The target was the 2-hydroxychromene-2-carboxylate isomerase of Euryhalocaulis: MADPVHFYFDFSSSYSYFAYDRIGAVAGKHMRDLVHRPIALGAIFKERGHAPDMPGTDKGSYIFHDVERQAALLGKPYAWPKPFPYNSIPAARGFYWLDANAPDLAQPYVAAVFETVFGKGQAVDDPGTLADVAKSVGADAAAFKDGIAEPAIKSRLIEETEAAKAKGVFGAPSFTVGDELFWGADRLDSLDAWLAQN

The starting design was an 87-residue minibinder: GESAFSSIERKLDEIEEIVKSGDKNFIKKLKKIFKAEYDLSDDDDIDADALYYLLSFQLAYVGGKYGLSDEELKELKEAIKKLSDSR

Backbone model:
Amino acid sequence: MADPVHFYFDFSSSYSYFAYDRIGAVAGKHMRDLVHRPIALGAIFKERGHAPDMPGTDKGSYIFHDVERQAALLGKPYAWPKPFPYNSIPAARGFYWLDANAPDLAQPYVAAVFETVFGKGQAVDDPGTLADVAKSVGADAAAFKDGIAEPAIKSRLIEETEAAKAKGVFGAPSFTVGDELFWGADRLDSLDAWLAQN
Amino acid sequence: GESAFSSIERKLDEIEEIVKSGDKNFIKKLKKIFKAEYDLSDDDDIDADALYYLLSFQLAYVGGKYGLSDEELKELKEAIKKLSDSR
Repeated sequence: MADPVHFYFDFSSSYSYFAYDRIGAVAGKHMRDLVHRPIALGAIFKERGHAPDMPGTDKGSYIFHDVERQAALLGKPYAWPKPFPYNSIPAARGFYWLDANAPDLAQPYVAAVFETVFGKGQAVDDPGTLADVAKSVGADAAAFKDGIAEPAIKSRLIEETEAAKAKGVFGAPSFTVGDELFWGADRLDSLDAWLAQN
Repeated sequence: GESAFSSIERKLDEIEEIVKSGDKNFIKKLKKIFKAEYDLSDDDDIDADALYYLLSFQLAYVGGKYGLSDEELKELKEAIKKLSDSR
């Protein structure tokens, strides 16, 4: 039985936005199941002592320009959310609530959140705004809003983030298959080639 | 009342205005804002980590824009981390 591809991402990650709608074709081409694993990059960065890449350093300025360049090259709409950065934790909890309670909606929800945030420039850290996004893909908005506050859902995000760290995930997006780890949207071609041989 | 977006934007704007003003006490003022935000956050460790992420982003932004020294940035980042760890 072929190992699934795990897609680790943070809803605040611009490069995860460039990966979310491309990873499915890569996994499907090689008959691999795709598992979505939203994580909390803040926890990873804090533990590793990493700083976010922001304008004002050479690397940060490069990254912010490259994001816009990649959007143009991919033909994807792109707008920086306001505020940027925004708190993506409610969005991640929303995924796990849907995964537990309405799993057929979980993947459409990922697309809707990324398109709202980076396609339209709308941050979704407000639970009401996020519930409207969930409603747009068929979720019960009131139940969703209550659900993202549930202790079990909060614990699930913590557990998934810790499990990702244990597999060596240090950034987003990341893809794992078996013991292999690929980091970055620019490694989708490498993942594709690896899956063709394994 | 007000939307969560305008509340969050106001806090990030306040951090920027304090740094922009050139107030010689800006480090102390920012530490007070950080502590107040952590005192208002819930008990969830992951929410404290999300706040760490947001504040670290804002610090990196204002530090680059207004020319904060490496020492100033390090002190403020350590303060955020200590608050996040202590919750």

The site on the target comprised a helix bearing Leu41, Gly42, Phe45 and Lys46, a loop through Pro52 and Met54, and a stretch from Pro83 to Arg93. The binder's third helix lay across it, with its first and fourth helices at the margins. All structures and binding outcomes here were computed, and none was measured.

The first variant, L30F/I46T/Y53M, was disfavored by the calculation. Binder Leu30 had made no stable contact, Ile46 had rested against the target's Ala40, Ile89 and Ile158, and Tyr53 against its Leu41, Gly42 and Phe45. The variant could not be placed reliably, so no new contacts explained the loss, and the starting design remained the baseline.

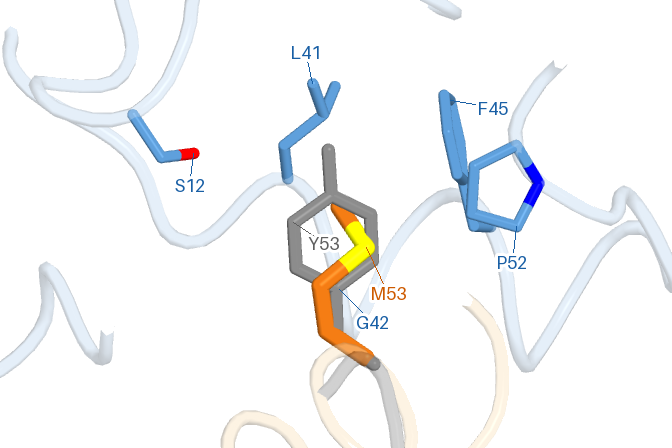
Y53M is shown near target Leu41, Gly42 and Phe45, with the old side chain gray, the new one orange and target residues blue. In every panel, a dashed line is a polar contact in that particular model; the description keeps to bonds found in a majority of the models.

E9M/D47E/A60K was predicted to impair binding. The original side chains had met target Pro83, Arg93 and Met54, respectively, with binder Asp47 forming a salt bridge. Placement was again uncertain, and no single edit could be blamed.

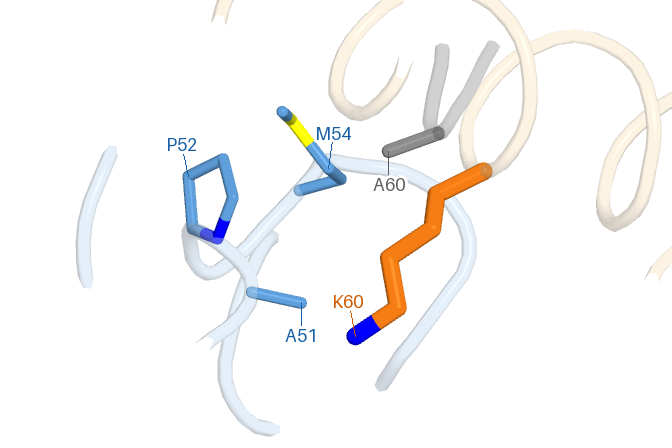
A60K is shown beside target Ala51, Pro52 and Met54.

S6D left the score essentially unchanged and was not kept. Neither serine nor aspartate held a contact from this binder loop, so the added charge apparently had nothing to act on.

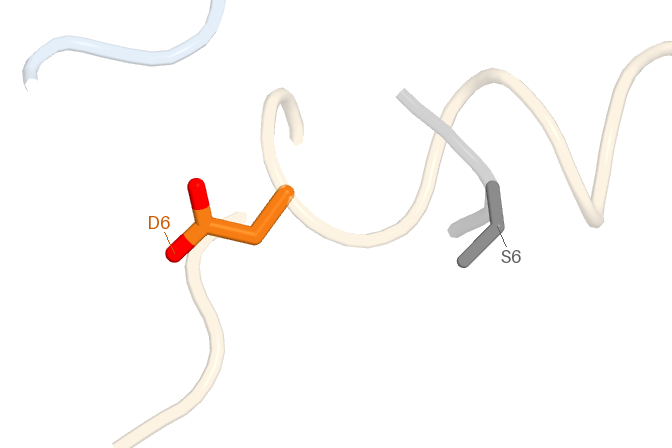
S6D is shown with the old binder laid onto the new pose and no target residue near enough to draw.

F5L/E9S/Y53N was less likely to bind, by the model. Binder Phe5 had only grazed target Asp125, and Glu9 had leaned on target Pro83. A small, polar asparagine plausibly covered the target's Leu41 and Phe45 less well than tyrosine, but there was no dependable pose to check this against.

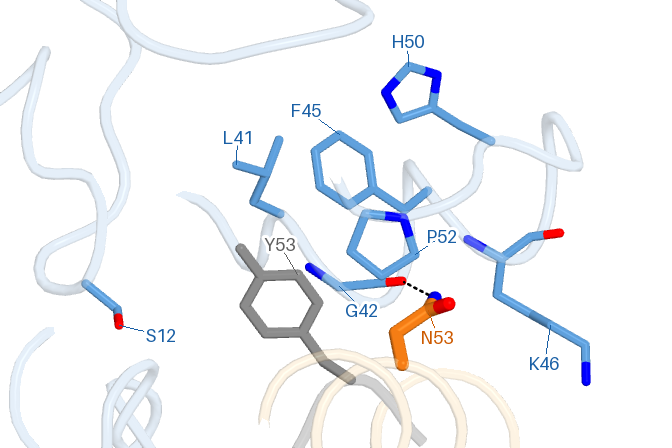
Y53N is shown among target Leu41, Gly42, Phe45 and Pro52.

I46T/Y53M/F57A was strongly favored by the calculation and became the baseline. Binder Thr46 gave up the isoleucine's nonpolar contacts and only brushed target Asn87. Met53 kept the tyrosine's partners and added target Pro52, while Ala57 still reached target Pro52, Met54 and Pro85 despite losing the ring. Nearby, binder Tyr52 gained target Phe45 and a hydrogen bond to the His50 backbone, and binder Ser56 met target Ala51.

Removing bulk at binder position 57 may have let the helix settle closer. The first variant had shared the other two edits and fared poorly, but it had also carried L30F, so the effect of F57A was not isolated.

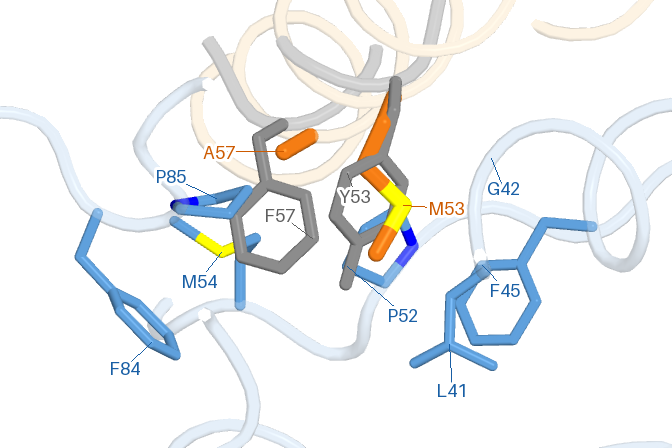
Y53M and F57A are shown against target Phe45, Pro52, Met54 and Pro85.

The reversion M53Y was predicted to improve binding and was carried forward. Tyrosine retained the methionine's partners and extended to target Pro85, while binder Leu54 gained target Asn87. The broad ring probably filled this largely nonpolar patch more completely. The baseline now differed from the start only by I46T/F57A, so that pair improved the design without Y53M.

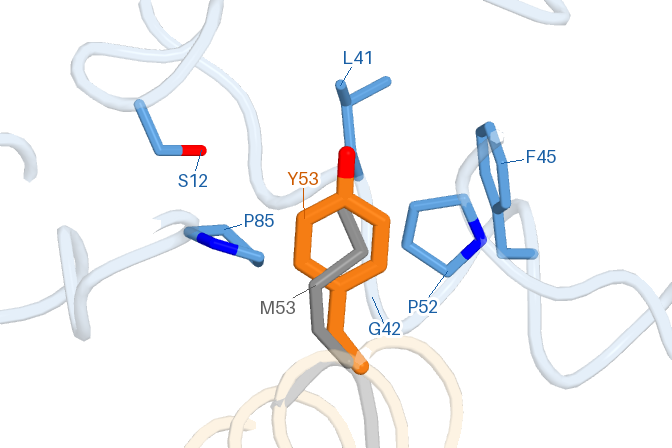
M53Y is shown among target Leu41, Phe45, Pro52 and Pro85.

D47E alone was expected to reduce affinity sharply. Glutamate preserved the salt bridge to target Arg93, but the binder shifted. Its Asp44 lost Arg93, its Asp49 left target Gly42, and its Thr46 moved from target Ile89 toward Ile158, Thr161 and Glu162. In this background, accommodating one extra methylene seemed to displace the neighboring residues.

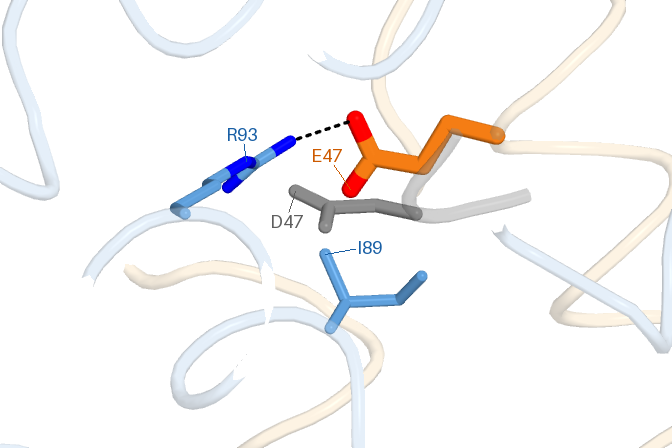
D47E is shown beside target Ile89 and Arg93.

E9M/D47E/Y53M was inferior by the score. Binder Met9 sat more firmly against target Lys82 and Pro83 than glutamate had, and Glu47 added target Ile89 and a hydrogen bond to Asn87 while keeping Arg93. However, Met53 lacked the tyrosine's contacts with target Leu41 and Pro85, binder Leu12 lost target Pro83, and binder Leu54 lost target Asn87. The gains at the margins apparently did not repay the thinner packing.

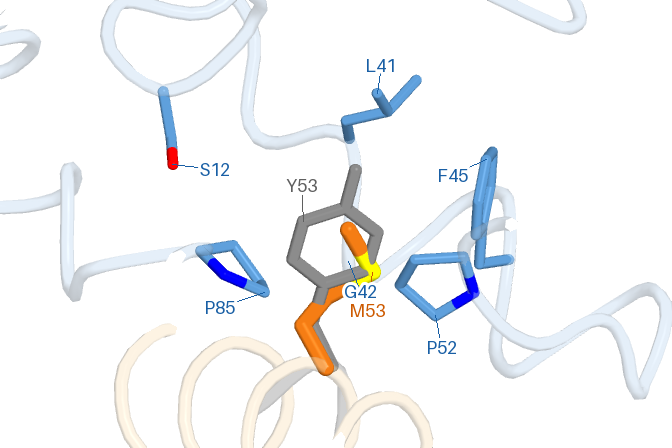
Y53M is shown near target Leu41, Phe45, Pro52 and Pro85.

The calculation heavily disfavored D49H/Y53L/D85Y. Binder Asp49 and Asp85 had both formed salt bridges with target Lys46. Histidine offered a hydrogen bond instead, and tyrosine only nonpolar contact. Binder Lys81 and Ser84 also lost their hold on that lysine, and Leu53 fell short of target Leu41. Stripping both acids from around a positive charge was a likely cost, though it was not tested separately.

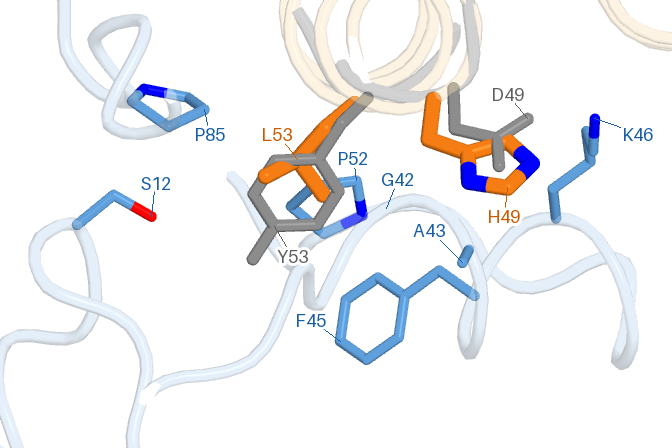
Y53L and D49H are shown near target Gly42, Phe45, Lys46 and Pro52.

D47E/D49K/A50Y was much less likely to bind, by the model. Binder Glu47 kept target Arg93, while Lys49 traded the salt bridge with target Lys46 for one with the target's own Glu47. Tyr50 reached far beyond the alanine's contact with target Ile89, hydrogen bonding to target Asp10 and Ser88. Meanwhile, binder Tyr52 lost target Phe45 and His50, and Tyr53 lost target Leu41. The new bulk may have pried the helix from its seat, although D47E had been costly even alone.

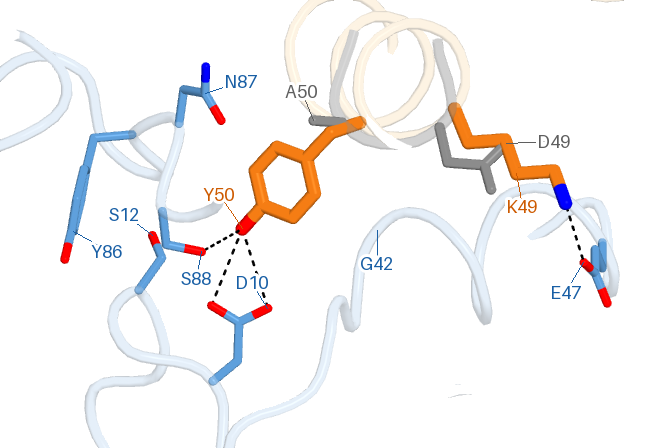
A50Y and D49K are shown with target Asp10, Gly42, Glu47, Asn87 and Ser88.

A60K by itself made no clear difference to predicted binding and was set aside. Lysine kept the alanine's contact with target Met54, added Ala51 and formed a salt bridge with target Asp53, while binder Lys81 lost target Lys46. The new ion pair brought no net benefit, perhaps because such pairs compete with water.

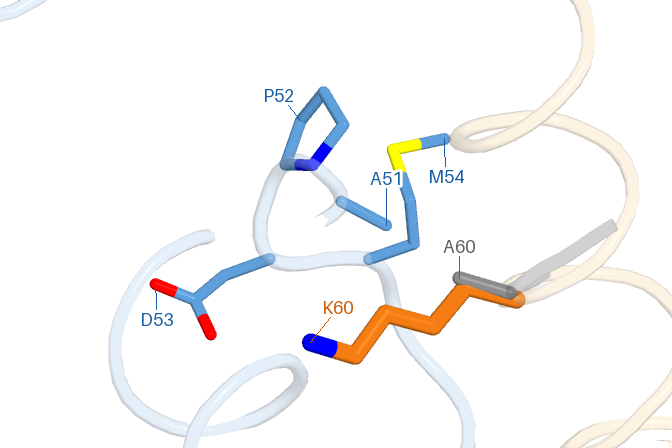
A60K is shown with target Ala51, Pro52, Asp53 and Met54.

T46V/Y52Q/Y53S was predicted to impair binding severely, and its placement was unreliable. Binder Thr46 had touched target Ile89 and Leu157, while the two tyrosines had covered the target surface around Phe45, with Tyr52 also bonding to the His50 backbone. Exchanging both rings for smaller polar groups probably removed much of that cover.

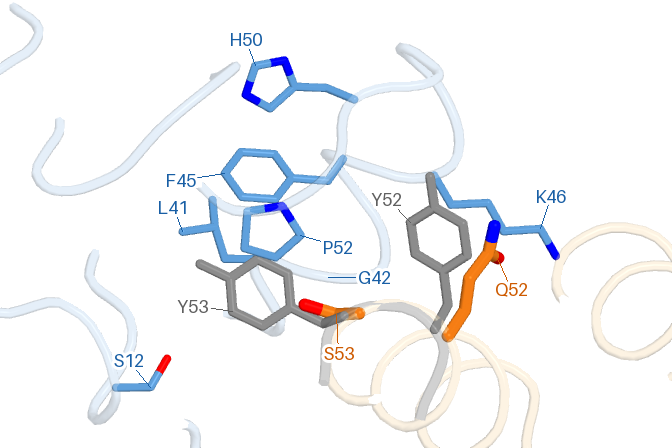
Y53S and Y52Q are shown near target Phe45, Lys46, His50 and Pro52.

E9F/Y52W/Y53V was far inferior by the score. Binder Phe9 settled against target Pro83, which glutamate had only skimmed, but binder Leu12 lost that proline. Trp52 lay against target Lys46 and Gly49 without the tyrosine's backbone hydrogen bond, and Val53 no longer reached target Leu41. Neither reached target Phe45, which suggested that hydrophobicity was not enough without the right shape and length.

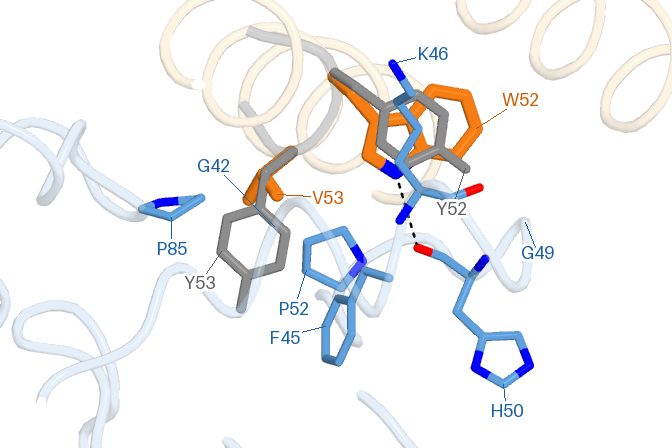
Y53V and Y52W are shown around target Phe45, Lys46, Gly49 and Pro52.

A large drop in affinity was expected for F5Y/D47E/S84P. Binder Phe5 had lain against target Asn87, Asp47 had paired with target Arg93, and Ser84 had hydrogen bonded to target Lys46. Proline could not supply that side-chain bond and may have disturbed the fourth helix. With no trustworthy pose and D47E also present, the cause stayed open.

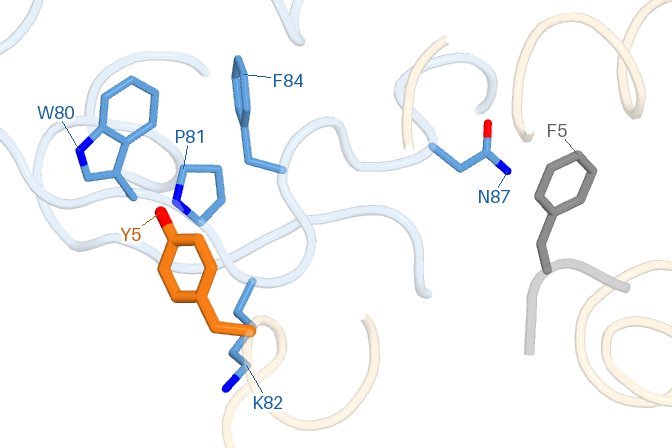
F5Y is shown near target Lys82, Phe84 and Asn87, with the variant laid onto the earlier design's pose.

D47E/Y53M/L54I was superior by the score and became the baseline. Binder Glu47 exchanged the Arg93 salt bridge for a hydrogen bond to target Asn87 and contact with Ile89. Met53 held all of the tyrosine's partners, and Ile54 added target Pro85 to the leucine's Tyr86 and Asn87. Binder Ile8, Glu9 and Ala50 gained target Pro83, Lys82 and Asn87, respectively.

D47E/Y53M had lost to the same baseline when paired with E9M. The isoleucine's different branching may therefore have seated the helix in a way that suited both edits, though L54I was never tried alone.

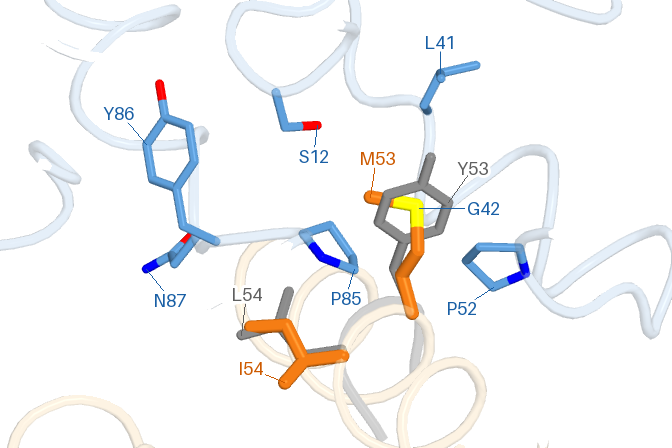
Y53M and L54I are shown against target Leu41, Pro52, Pro85, Tyr86 and Asn87.

On this baseline, A60K was strongly disfavored by the calculation. Alanine had sat against target Met54, and the lysine variant could not be positioned with confidence. The earlier contacts did not explain why an edit that had been neutral before was so costly here.

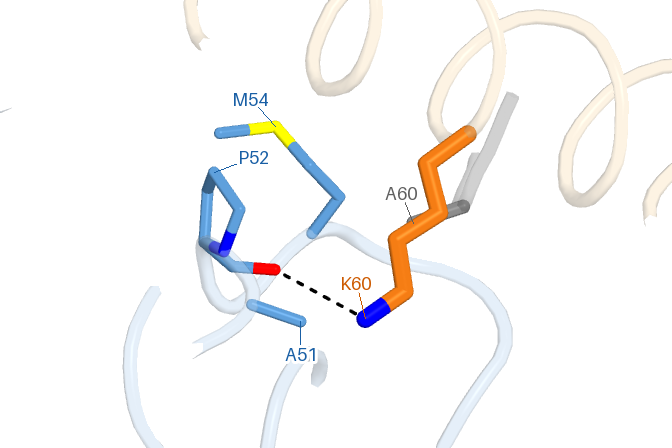
A60K is shown next to target Ala51, Pro52 and Met54.

With K77V, predicted affinity stayed about level, and the edit was not adopted. Binder Lys77 had no lasting contact, and valine only just reached target Gly49. Binder Tyr52 gained packing against target His50, while Met53 lost target Leu41 and Pro85, changes that may have offset each other.

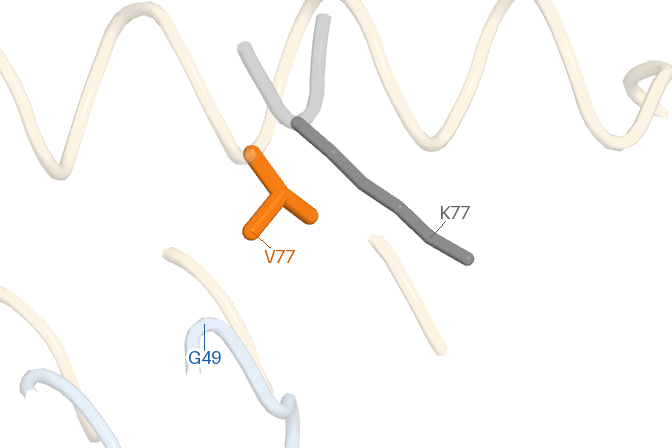
K77V is shown near target Gly49.

The best design overall carried I46T/D47E/Y53M/L54I/F57A. It was far superior to the start by the score, and its interface was predicted with confidence: GESAFSSIERKLDEIEEIVKSGDKNFIKKLKKIFKAEYDLSDDDDTEADALYMILSAQLAYVGGKYGLSDEELKELKEAIKKLSDSR

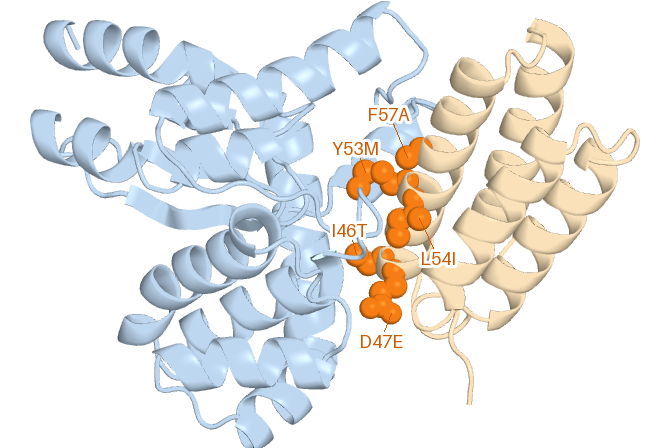
The final complex is shown with the target pale blue, the binder pale orange and side chains that differ from the start as orange spheres.

The predictions favored a closely seated third helix as the core of the interface. Binder position 53 needed a large side chain spanning target Leu41, Gly42, Phe45, Pro52 and Pro85: tyrosine won the direct comparison, and methionine served alongside Glu47 and Ile54. Binder Tyr52 supplied a ring against target Phe45 and a hydrogen bond to the His50 backbone, and Ile54 provided nonpolar contact with target Pro85, Tyr86 and Asn87. Small residues suited the surrounding binder positions, with threonine at 46 and alanine at 50, 57 and 60.

Around that core, the favored designs kept binder acids facing target cations, with Asp49 and Asp85 at Lys46 and Asp44 at Arg93 and Lys154. The binder's first helix rested on target Lys82 and Pro83. The predictions argued against variants that shortened binder position 53, replaced Tyr52, enlarged Ala50 or removed the acids facing target Lys46, although all of these changes came in combinations. Glutamate at binder position 47 was favored only with Met53 and Ile54, and lysine at 60 ranged from neutral to very costly, so neither could be assumed to behave the same way in another design.